The target is a DUF2470 domain-containing protein from Chloroflexota.

Target sequence: MCTMIAERASIQGSGKTEKAWISIDSCDIYYDHPDHVDSEHAITLSFSNQIDPINSRISLELTPESAKEIITKIKAALSKGDSLER

Starting antibody Fv, numbered sequentially along VH and along VL: VH: QVQLQESGPGLVKPSETLSLTCTVSGGSLLSRDFGLGWIRQPPGKGLEWIGSIYRRGRTNYNPSLKSRVTISVDTSKNQFSLKMNSMTAADTAVYYCARIFIYLNPKNPNVPYELFDYWGQGTLVTVSS VL: QSALTQPPSVSGAPGQRVAISCTGSSANIGAGYGVHWYQQLPRTAPKLLIYGNNIRFSGVPDRFSGSQSGTSASLVITGLQPEDEADYFCQSTESSTGRLVFGTGTKVTVL

The two are predicted to dock like this:
Amino acid sequence: MCTMIAERASIQGSGKTEKAWISIDSCDIYYDHPDHVDSEHAITLSFSNQIDPINSRISLELTPESAKEIITKIKAALSKGDSLER
Amino acid sequence: QVQLQESGPGLVKPSETLSLTCTVSGGSLLSRDFGLGWIRQPPGKGLEWIGSIYRRGRTNYNPSLKSRVTISVDTSKNQFSLKMNSMTAADTAVYYCARIFIYLNPKNPNVPYELFDYWGQGTLVTVSS
Amino acid sequence: QSALTQPPSVSGAPGQRVAISCTGSSANIGAGYGVHWYQQLPRTAPKLLIYGNNIRFSGVPDRFSGSQSGTSASLVITGLQPEDEADYFCQSTESSTGRLVFGTGTKVTVL
Repeated sequence: MCTMIAERASIQGSGKTEKAWISIDSCDIYYDHPDHVDSEHAITLSFSNQIDPINSRISLELTPESAKEIITKIKAALSKGDSLER
Repeated sequence: QVQLQESGPGLVKPSETLSLTCTVSGGSLLSRDFGLGWIRQPPGKGLEWIGSIYRRGRTNYNPSLKSRVTISVDTSKNQFSLKMNSMTAADTAVYYCARIFIYLNPKNPNVPYELFDYWGQGTLVTVSS
Repeated sequence: QSALTQPPSVSGAPGQRVAISCTGSSANIGAGYGVHWYQQLPRTAPKLLIYGNNIRFSGVPDRFSGSQSGTSASLVITGLQPEDEADYFCQSTESSTGRLVFGTGTKVTVL
């Protein structure tokens, strides 16, 4: 029996698939073994629309180090944006 | 869009081994979000789960069938297979392959939903001497 | 050995409301594994209708709805139509084995 580490964020956004932009309202965040990244563990980000979670999904697998870097750079970008708006 | 198609013999002799293959197209074969399963339905009766296969080769089988069932996957062909030994007349049924959607609830991550989102059309297997 | 129990049949006239119960136990529905519903039209494969207790699968009309309480679940069809005549199965997971378990099935007849 394995305990899955999972978090869910309620969000507002859009994601581009191969064919169209789709509305997304949820992001599931997993710490688990990846399927498509050569690493023992990864952060998986699964963006979806809760009206149809099966068919409205965009997923990323990131090494834990890459996930930390993205967090740092998102924070930096938001901080710079706030300074421009005052 | 995901499509699944069963293939294999429609007639099996008693005591012989059933071998069925399911070809998956238009979507993921195995991942964190998706597994693959086999289900059967005797004529005029209900649905019985046979077993499932998941990423990294994990399998789970119906305890009542476990001793004679093997499920395997060939990712290079986008196929997975059912092998069932020692067939009897009681095993006559329509056999379906289906994709499993694994949906985690972060509030209860140890009790995932597992459900069959897309099904093959089924293949009748008759066990007859 | 625990199947989910459903009534063998329910019936209604066009436009009416029917409800199908799915009775489980603390070892499946009551453990929080969720309930999923399938529609099987005559001589066809089952297809997903409702999952996660109350989420409609893509393309399913909003006259279909699901709910769960305690160890039981319910599928409701409002505005019953002739094409709804089918067999309906619930499904969940058995906590002790991880077995995927189906309900006994309910035939809906449109009068």

All structures and binding changes described here are computed predictions, not measurements.

## Mutant 1: VH p.Pro109Val

Computed binding for VH p.Pro109Val is essentially unaltered from the starting design. In CDR-H3, the proline rests against target Met4, whereas the valine lies against target Arg8. The backbones of VH Asn105 and Pro106 gain hydrogen bonds to that arginine, but VH Arg32 loses contacts with target Asp32 and Asp35, and VH Asp117 leaves target Ile54. Gains and losses appear to cancel, and the starting design remains the incumbent.

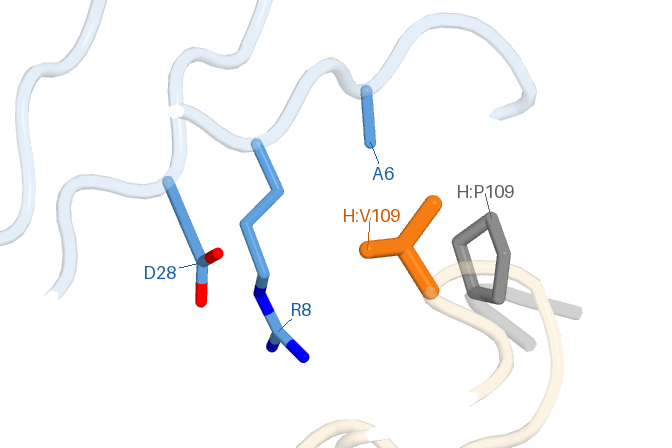
VH p.Pro109Val is shown with the old binder laid onto the new pose, the old side chain in gray, the new in orange, and target Ala6, Arg8 and Asp28 in blue. The close-ups each come from a single predicted structure, whose polar contacts are dashed; only those that persist from model to model count as bonds in the text.

## Mutant 2: VH p.Asp33Trp and p.Asn105Ser

If VH p.Asp33Trp and p.Asn105Ser are made together, binding is likely to be better. In CDR-H1, position 33 trades a salt bridge with target Arg57 for packing against target Tyr30, Ser46 and Arg57, a surface that plausibly suits a broad aromatic ring. In CDR-H3, Asn105 has no steady contact, while Ser105 forms a backbone hydrogen bond to target Arg8.

VH Pro106 and Pro109 also engage that arginine, although hydrogen bonds from VH Arg56 to target Pro34 and from VH Tyr103 to target Gln50 disappear. Neither swap can be credited alone, and both are carried forward.

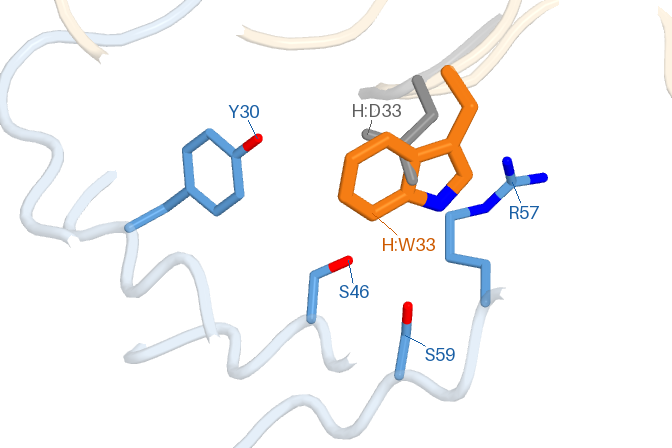
VH p.Asp33Trp is shown with target Tyr30, Ser46, Arg57 and Ser59.

## Mutant 3: VH p.Leu104Ile

The predicted interface for VH p.Leu104Ile is worse than that of the incumbent. This CDR-H3 leucine lies against the target strand residues Asp28 and Tyr30, and its backbone hydrogen-bonds to target Arg8. Isoleucine only grazes the tyrosine. Because the two side chains are equal in size, branching nearer the backbone probably spoils the fit. Leucine is retained.

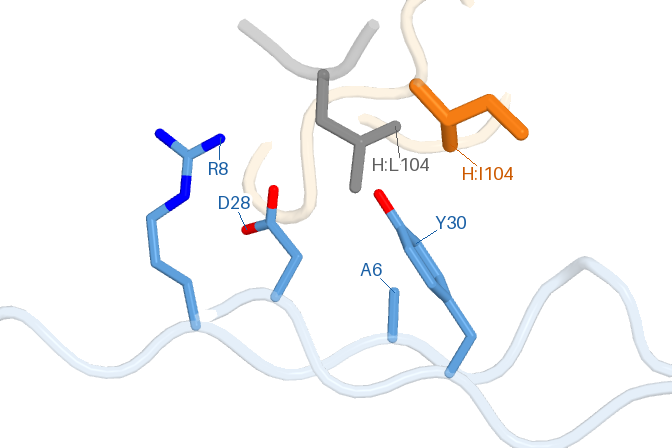
VH p.Leu104Ile is shown with target Ala6, Arg8, Asp28 and Tyr30.

## Mutant 4: VH p.Tyr54Arg and p.Leu104Asn

For VH p.Tyr54Arg with p.Leu104Asn, computed binding is weaker. Position 54, in CDR-H2, makes no steady target contact with either side chain. VH Asn104 keeps the backbone bond to target Arg8 and hydrogen-bonds to target Tyr30, but lacks the leucine's packing. That loss is a plausible cause, though an indirect effect of VH Arg54 cannot be excluded. Neither swap is kept.

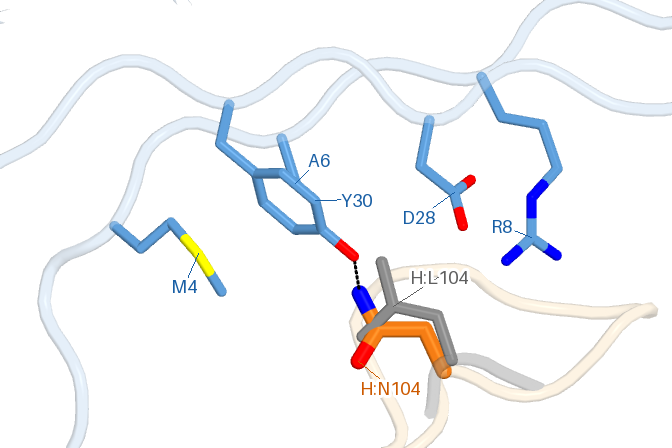
VH p.Leu104Asn is shown with target Met4, Ala6, Arg8, Asp28 and Tyr30.

## Mutant 5: VH p.Arg32Gln and p.Arg55Leu

If VH p.Arg32Gln and p.Arg55Leu are made, binding is likely to be far poorer. In the incumbent, Arg32 of CDR-H1 forms a salt bridge with target Asp32 and contacts target Tyr30, Asp35 and Thr44. Arg55 of CDR-H2 pairs with both aspartates and hydrogen-bonds to the backbone of target His33.

The mutant cannot be placed reliably on the target, so its contacts are unknown. Removing positive charge opposite this acidic patch is the probable cause, but the share of each swap is unresolved. Both arginines stay.

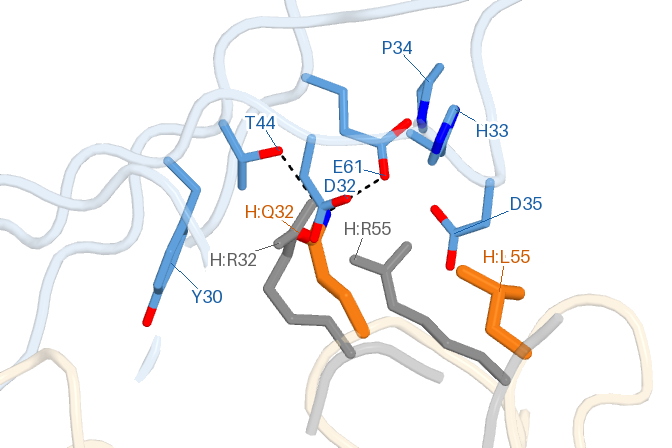
VH p.Arg32Gln and p.Arg55Leu are shown with target residues including Tyr30, Asp32, His33, Asp35 and Thr44.

## Mutant 6: VH p.Trp33Gln

The interface with VH p.Trp33Gln is expected to be worse than the incumbent's. Glutamine still meets target Arg57 but gives up the tryptophan's packing against target Tyr30 and Ser46. Hydrogen bonds from VH Arg32 to target Asp35 and from VL Tyr51 to target Ile54 also go. A narrower, polar side chain apparently covers too little of this surface, and tryptophan is kept.

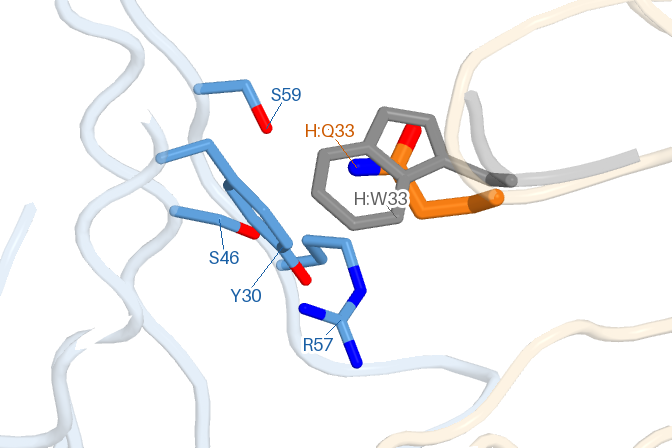
VH p.Trp33Gln is shown with target Tyr30, Ser46, Arg57 and Ser59.

## Mutant 7: VH p.Pro106Ser

Weaker binding is computed for VH p.Pro106Ser. The CDR-H3 proline sits against target Gln50 and makes a backbone hydrogen bond to target Arg8. Serine only brushes that arginine, and VH Pro109 loses its packing there too. The rigid ring may hold the loop in a shape that suits the target strand, and the swap is dropped.

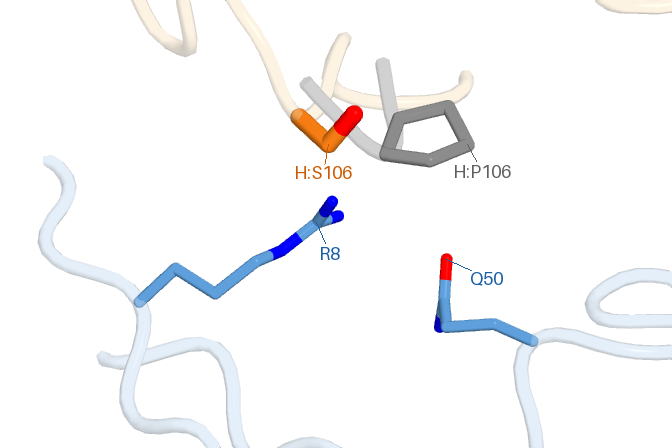
VH p.Pro106Ser is shown with target Arg8 and Gln50.

## Mutant 8: VH p.Asn110Trp

With VH p.Asn110Trp, binding is likely to be poorer. Both side chains at this CDR-H3 position scarcely reach target Ala6, so the added bulk brings no new packing. Meanwhile, VH Leu104 loses contact with target Asp28, suggesting a disturbance elsewhere in the loop. The incumbent stands.

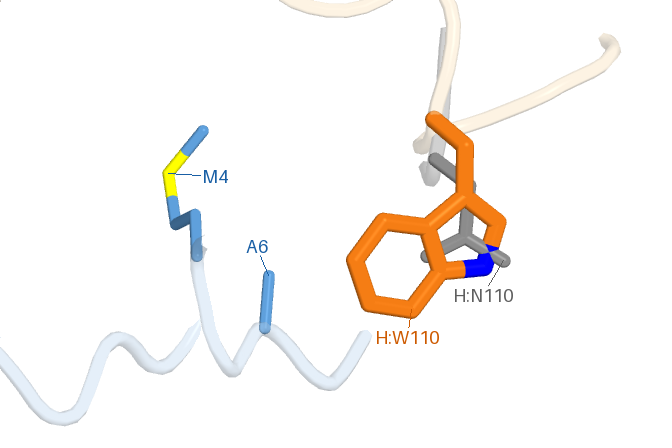
VH p.Asn110Trp is shown with target Met4 and Ala6.

## Mutant 9: VH p.Pro109Val

For VH p.Pro109Val, now made alongside VH Trp33 and Ser105, the predicted interface is better than the incumbent's. Proline packs only against target Arg8, while valine also reaches target Ala6. VL Ser58 gains a hydrogen bond to target Asn55, although VH Trp33 loses contact with target Ser46.

The same swap makes no clear difference in the starting design, so its value appears to depend on context: here it extends an existing contact instead of exchanging one for another. Valine joins the incumbent.

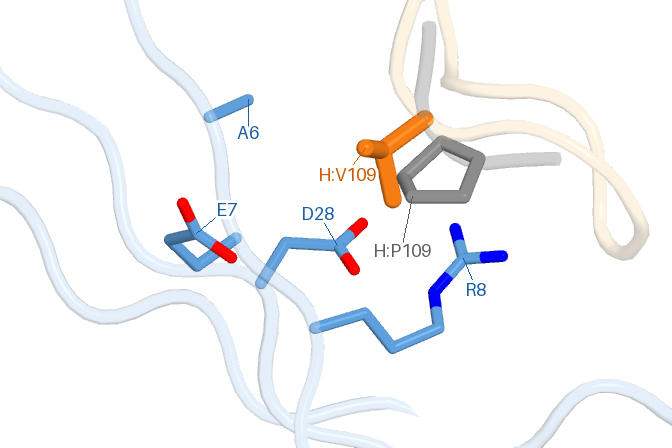
VH p.Pro109Val is shown with target Ala6, Glu7, Arg8 and Asp28.

## Mutant 10: VH p.Phe101Val

Computed binding for VH p.Phe101Val is tighter. The CDR-H3 phenylalanine touches target Pro53, Ile54 and Arg57, whereas valine keeps only the isoleucine, which lies in a helix. However, VH Trp33 gains packing against target Tyr30 and Ser46, and VH Arg32 gains a hydrogen bond to the backbone of target His33. The smaller side chain may let CDR-H1 settle closer, outweighing the lost bond between VL Ser58 and target Asn55. The swap is carried forward.

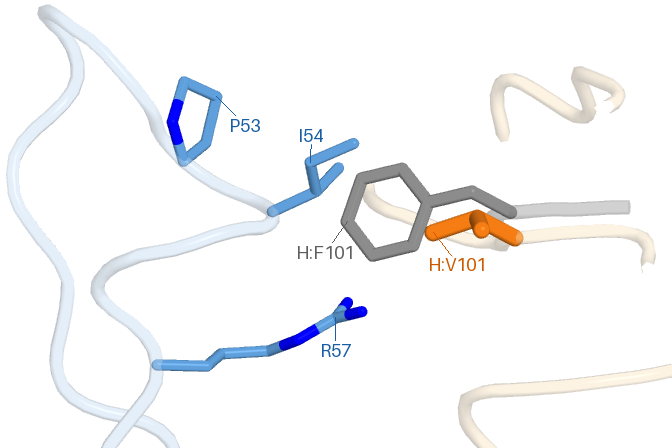
VH p.Phe101Val is shown with target Pro53, Ile54 and Arg57.

## Mutant 11: VH p.Ser31Gly

If VH p.Ser31Gly is made, poorer binding is expected. Either residue only skims target Asp35, but the CDR-H1 neighbors suffer: VH Arg32 loses its bond to target His33, and VH Trp33 its packing against target Thr44. Glycine's flexibility may loosen the loop that presents them. Serine is retained.

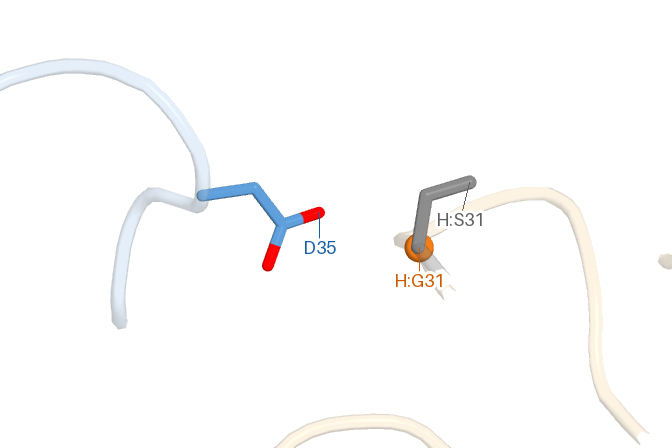
VH p.Ser31Gly is shown with target Asp35.

## Mutant 12: VH p.Val111Ile and p.Pro112Ile

The modelled interface for VH p.Val111Ile with p.Pro112Ile is about equal to the incumbent's. In CDR-H3, position 111 has no steady contact before or after, while Ile112 newly packs against target Met4. The added contact brings no evident net benefit, and neither swap is adopted.

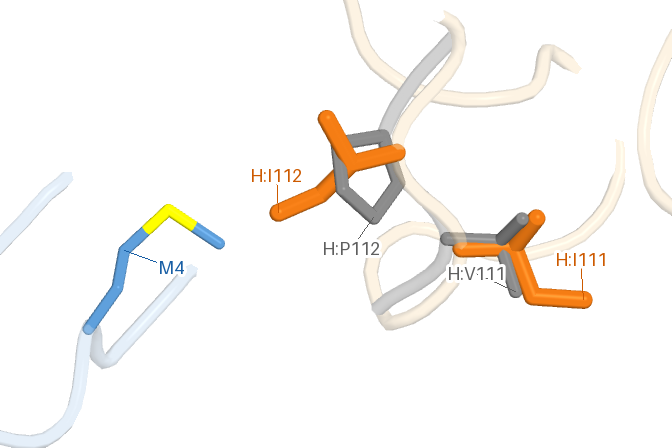
VH p.Val111Ile and p.Pro112Ile are shown with target Met4.

## Mutant 13: VL p.Gly98Arg

For VL p.Gly98Arg, computed binding is essentially unchanged. Neither residue at this CDR-L3 position steadily contacts the target, so the new charge presumably finds no partner there. Glycine stays.

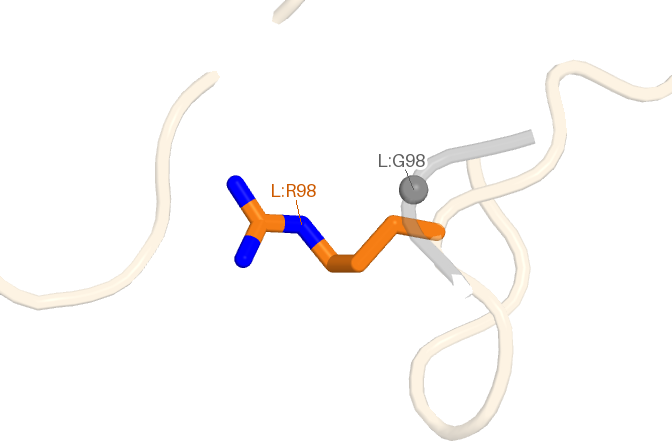
VL p.Gly98Arg is shown, with no target residue close enough to draw.

## Mutant 14: VH p.Phe34Tyr

If VH p.Phe34Tyr is made, binding is likely to be comparable. Although it adjoins VH Trp33 in CDR-H1, the phenylalanine makes no lasting target contact, and adding a hydroxyl creates none. The incumbent is unchanged.

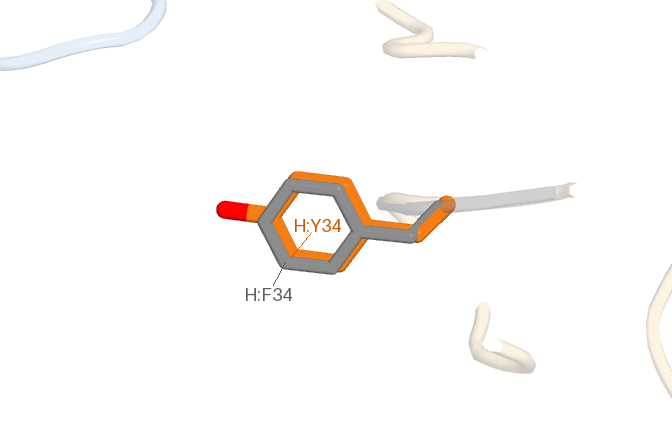
VH p.Phe34Tyr is shown without target residues, as none lies near enough.

## Mutant 15: VL p.Phe57Leu

The interface for VL p.Phe57Leu is predicted to roughly match the incumbent's. The CDR-L2 phenylalanine lies against target Ile54, and leucine gives up that contact. It may be dispensable because VH Val101 and VL Tyr51 also cover the isoleucine. The swap is not kept.

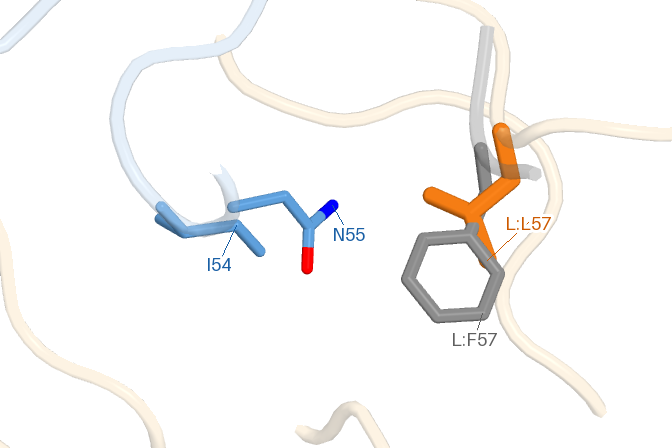
VL p.Phe57Leu is shown with target Ile54 and Asn55.

## Final design and target preferences

The best design carries VH p.Asp33Trp, p.Phe101Val, p.Asn105Ser and p.Pro109Val. Its interface is modelled with confidence, and its predicted binding is far better than that of the starting design.

Final sequence: VH: QVQLQESGPGLVKPSETLSLTCTVSGGSLLSRWFGLGWIRQPPGKGLEWIGSIYRRGRTNYNPSLKSRVTISVDTSKNQFSLKMNSMTAADTAVYYCARIVIYLSPKNVNVPYELFDYWGQGTLVTVSS VL: QSALTQPPSVSGAPGQRVAISCTGSSANIGAGYGVHWYQQLPRTAPKLLIYGNNIRFSGVPDRFSGSQSGTSASLVITGLQPEDEADYFCQSTESSTGRLVFGTGTKVTVL

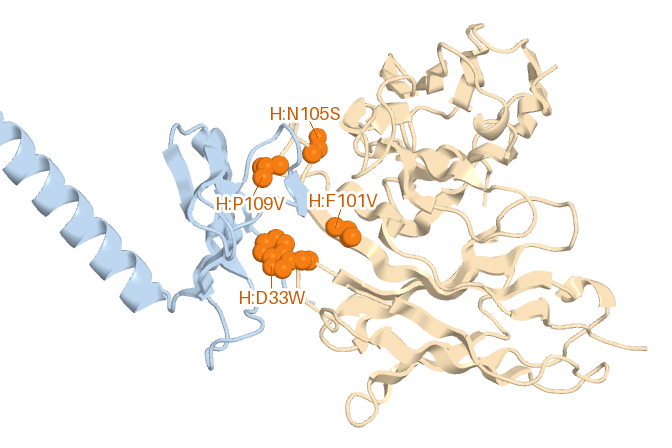
The final complex is shown with the target in pale blue, the binder in pale orange, and the side chains that differ from the start as orange spheres.

The predictions favor arginines at VH 32 and 55, facing target Asp32 and Asp35, and a broad aromatic side chain at VH 33, spanning target Tyr30, Ser46 and Arg57. Along the target strands, they favor leucine at VH 104, proline at VH 106 and, alongside VH Trp33 and Ser105, valine at VH 109, with the backbone of VH 104 to 106 hydrogen-bonding to target Arg8. Against target Ile54, a compact valine at VH 101 is preferred to phenylalanine, with framework VL Tyr51 covering the same helix.

They argue against removing both arginines, putting polar or beta-branched residues in place of VH Leu104, and introducing glutamine at VH 33, serine at VH 106, glycine at VH 31 or tryptophan at VH 110, although the polar swap at VH 104 is only tested in a pair. The swaps tried at VH 34, 111 and 112 and at VL 57 and 98 make little predicted difference.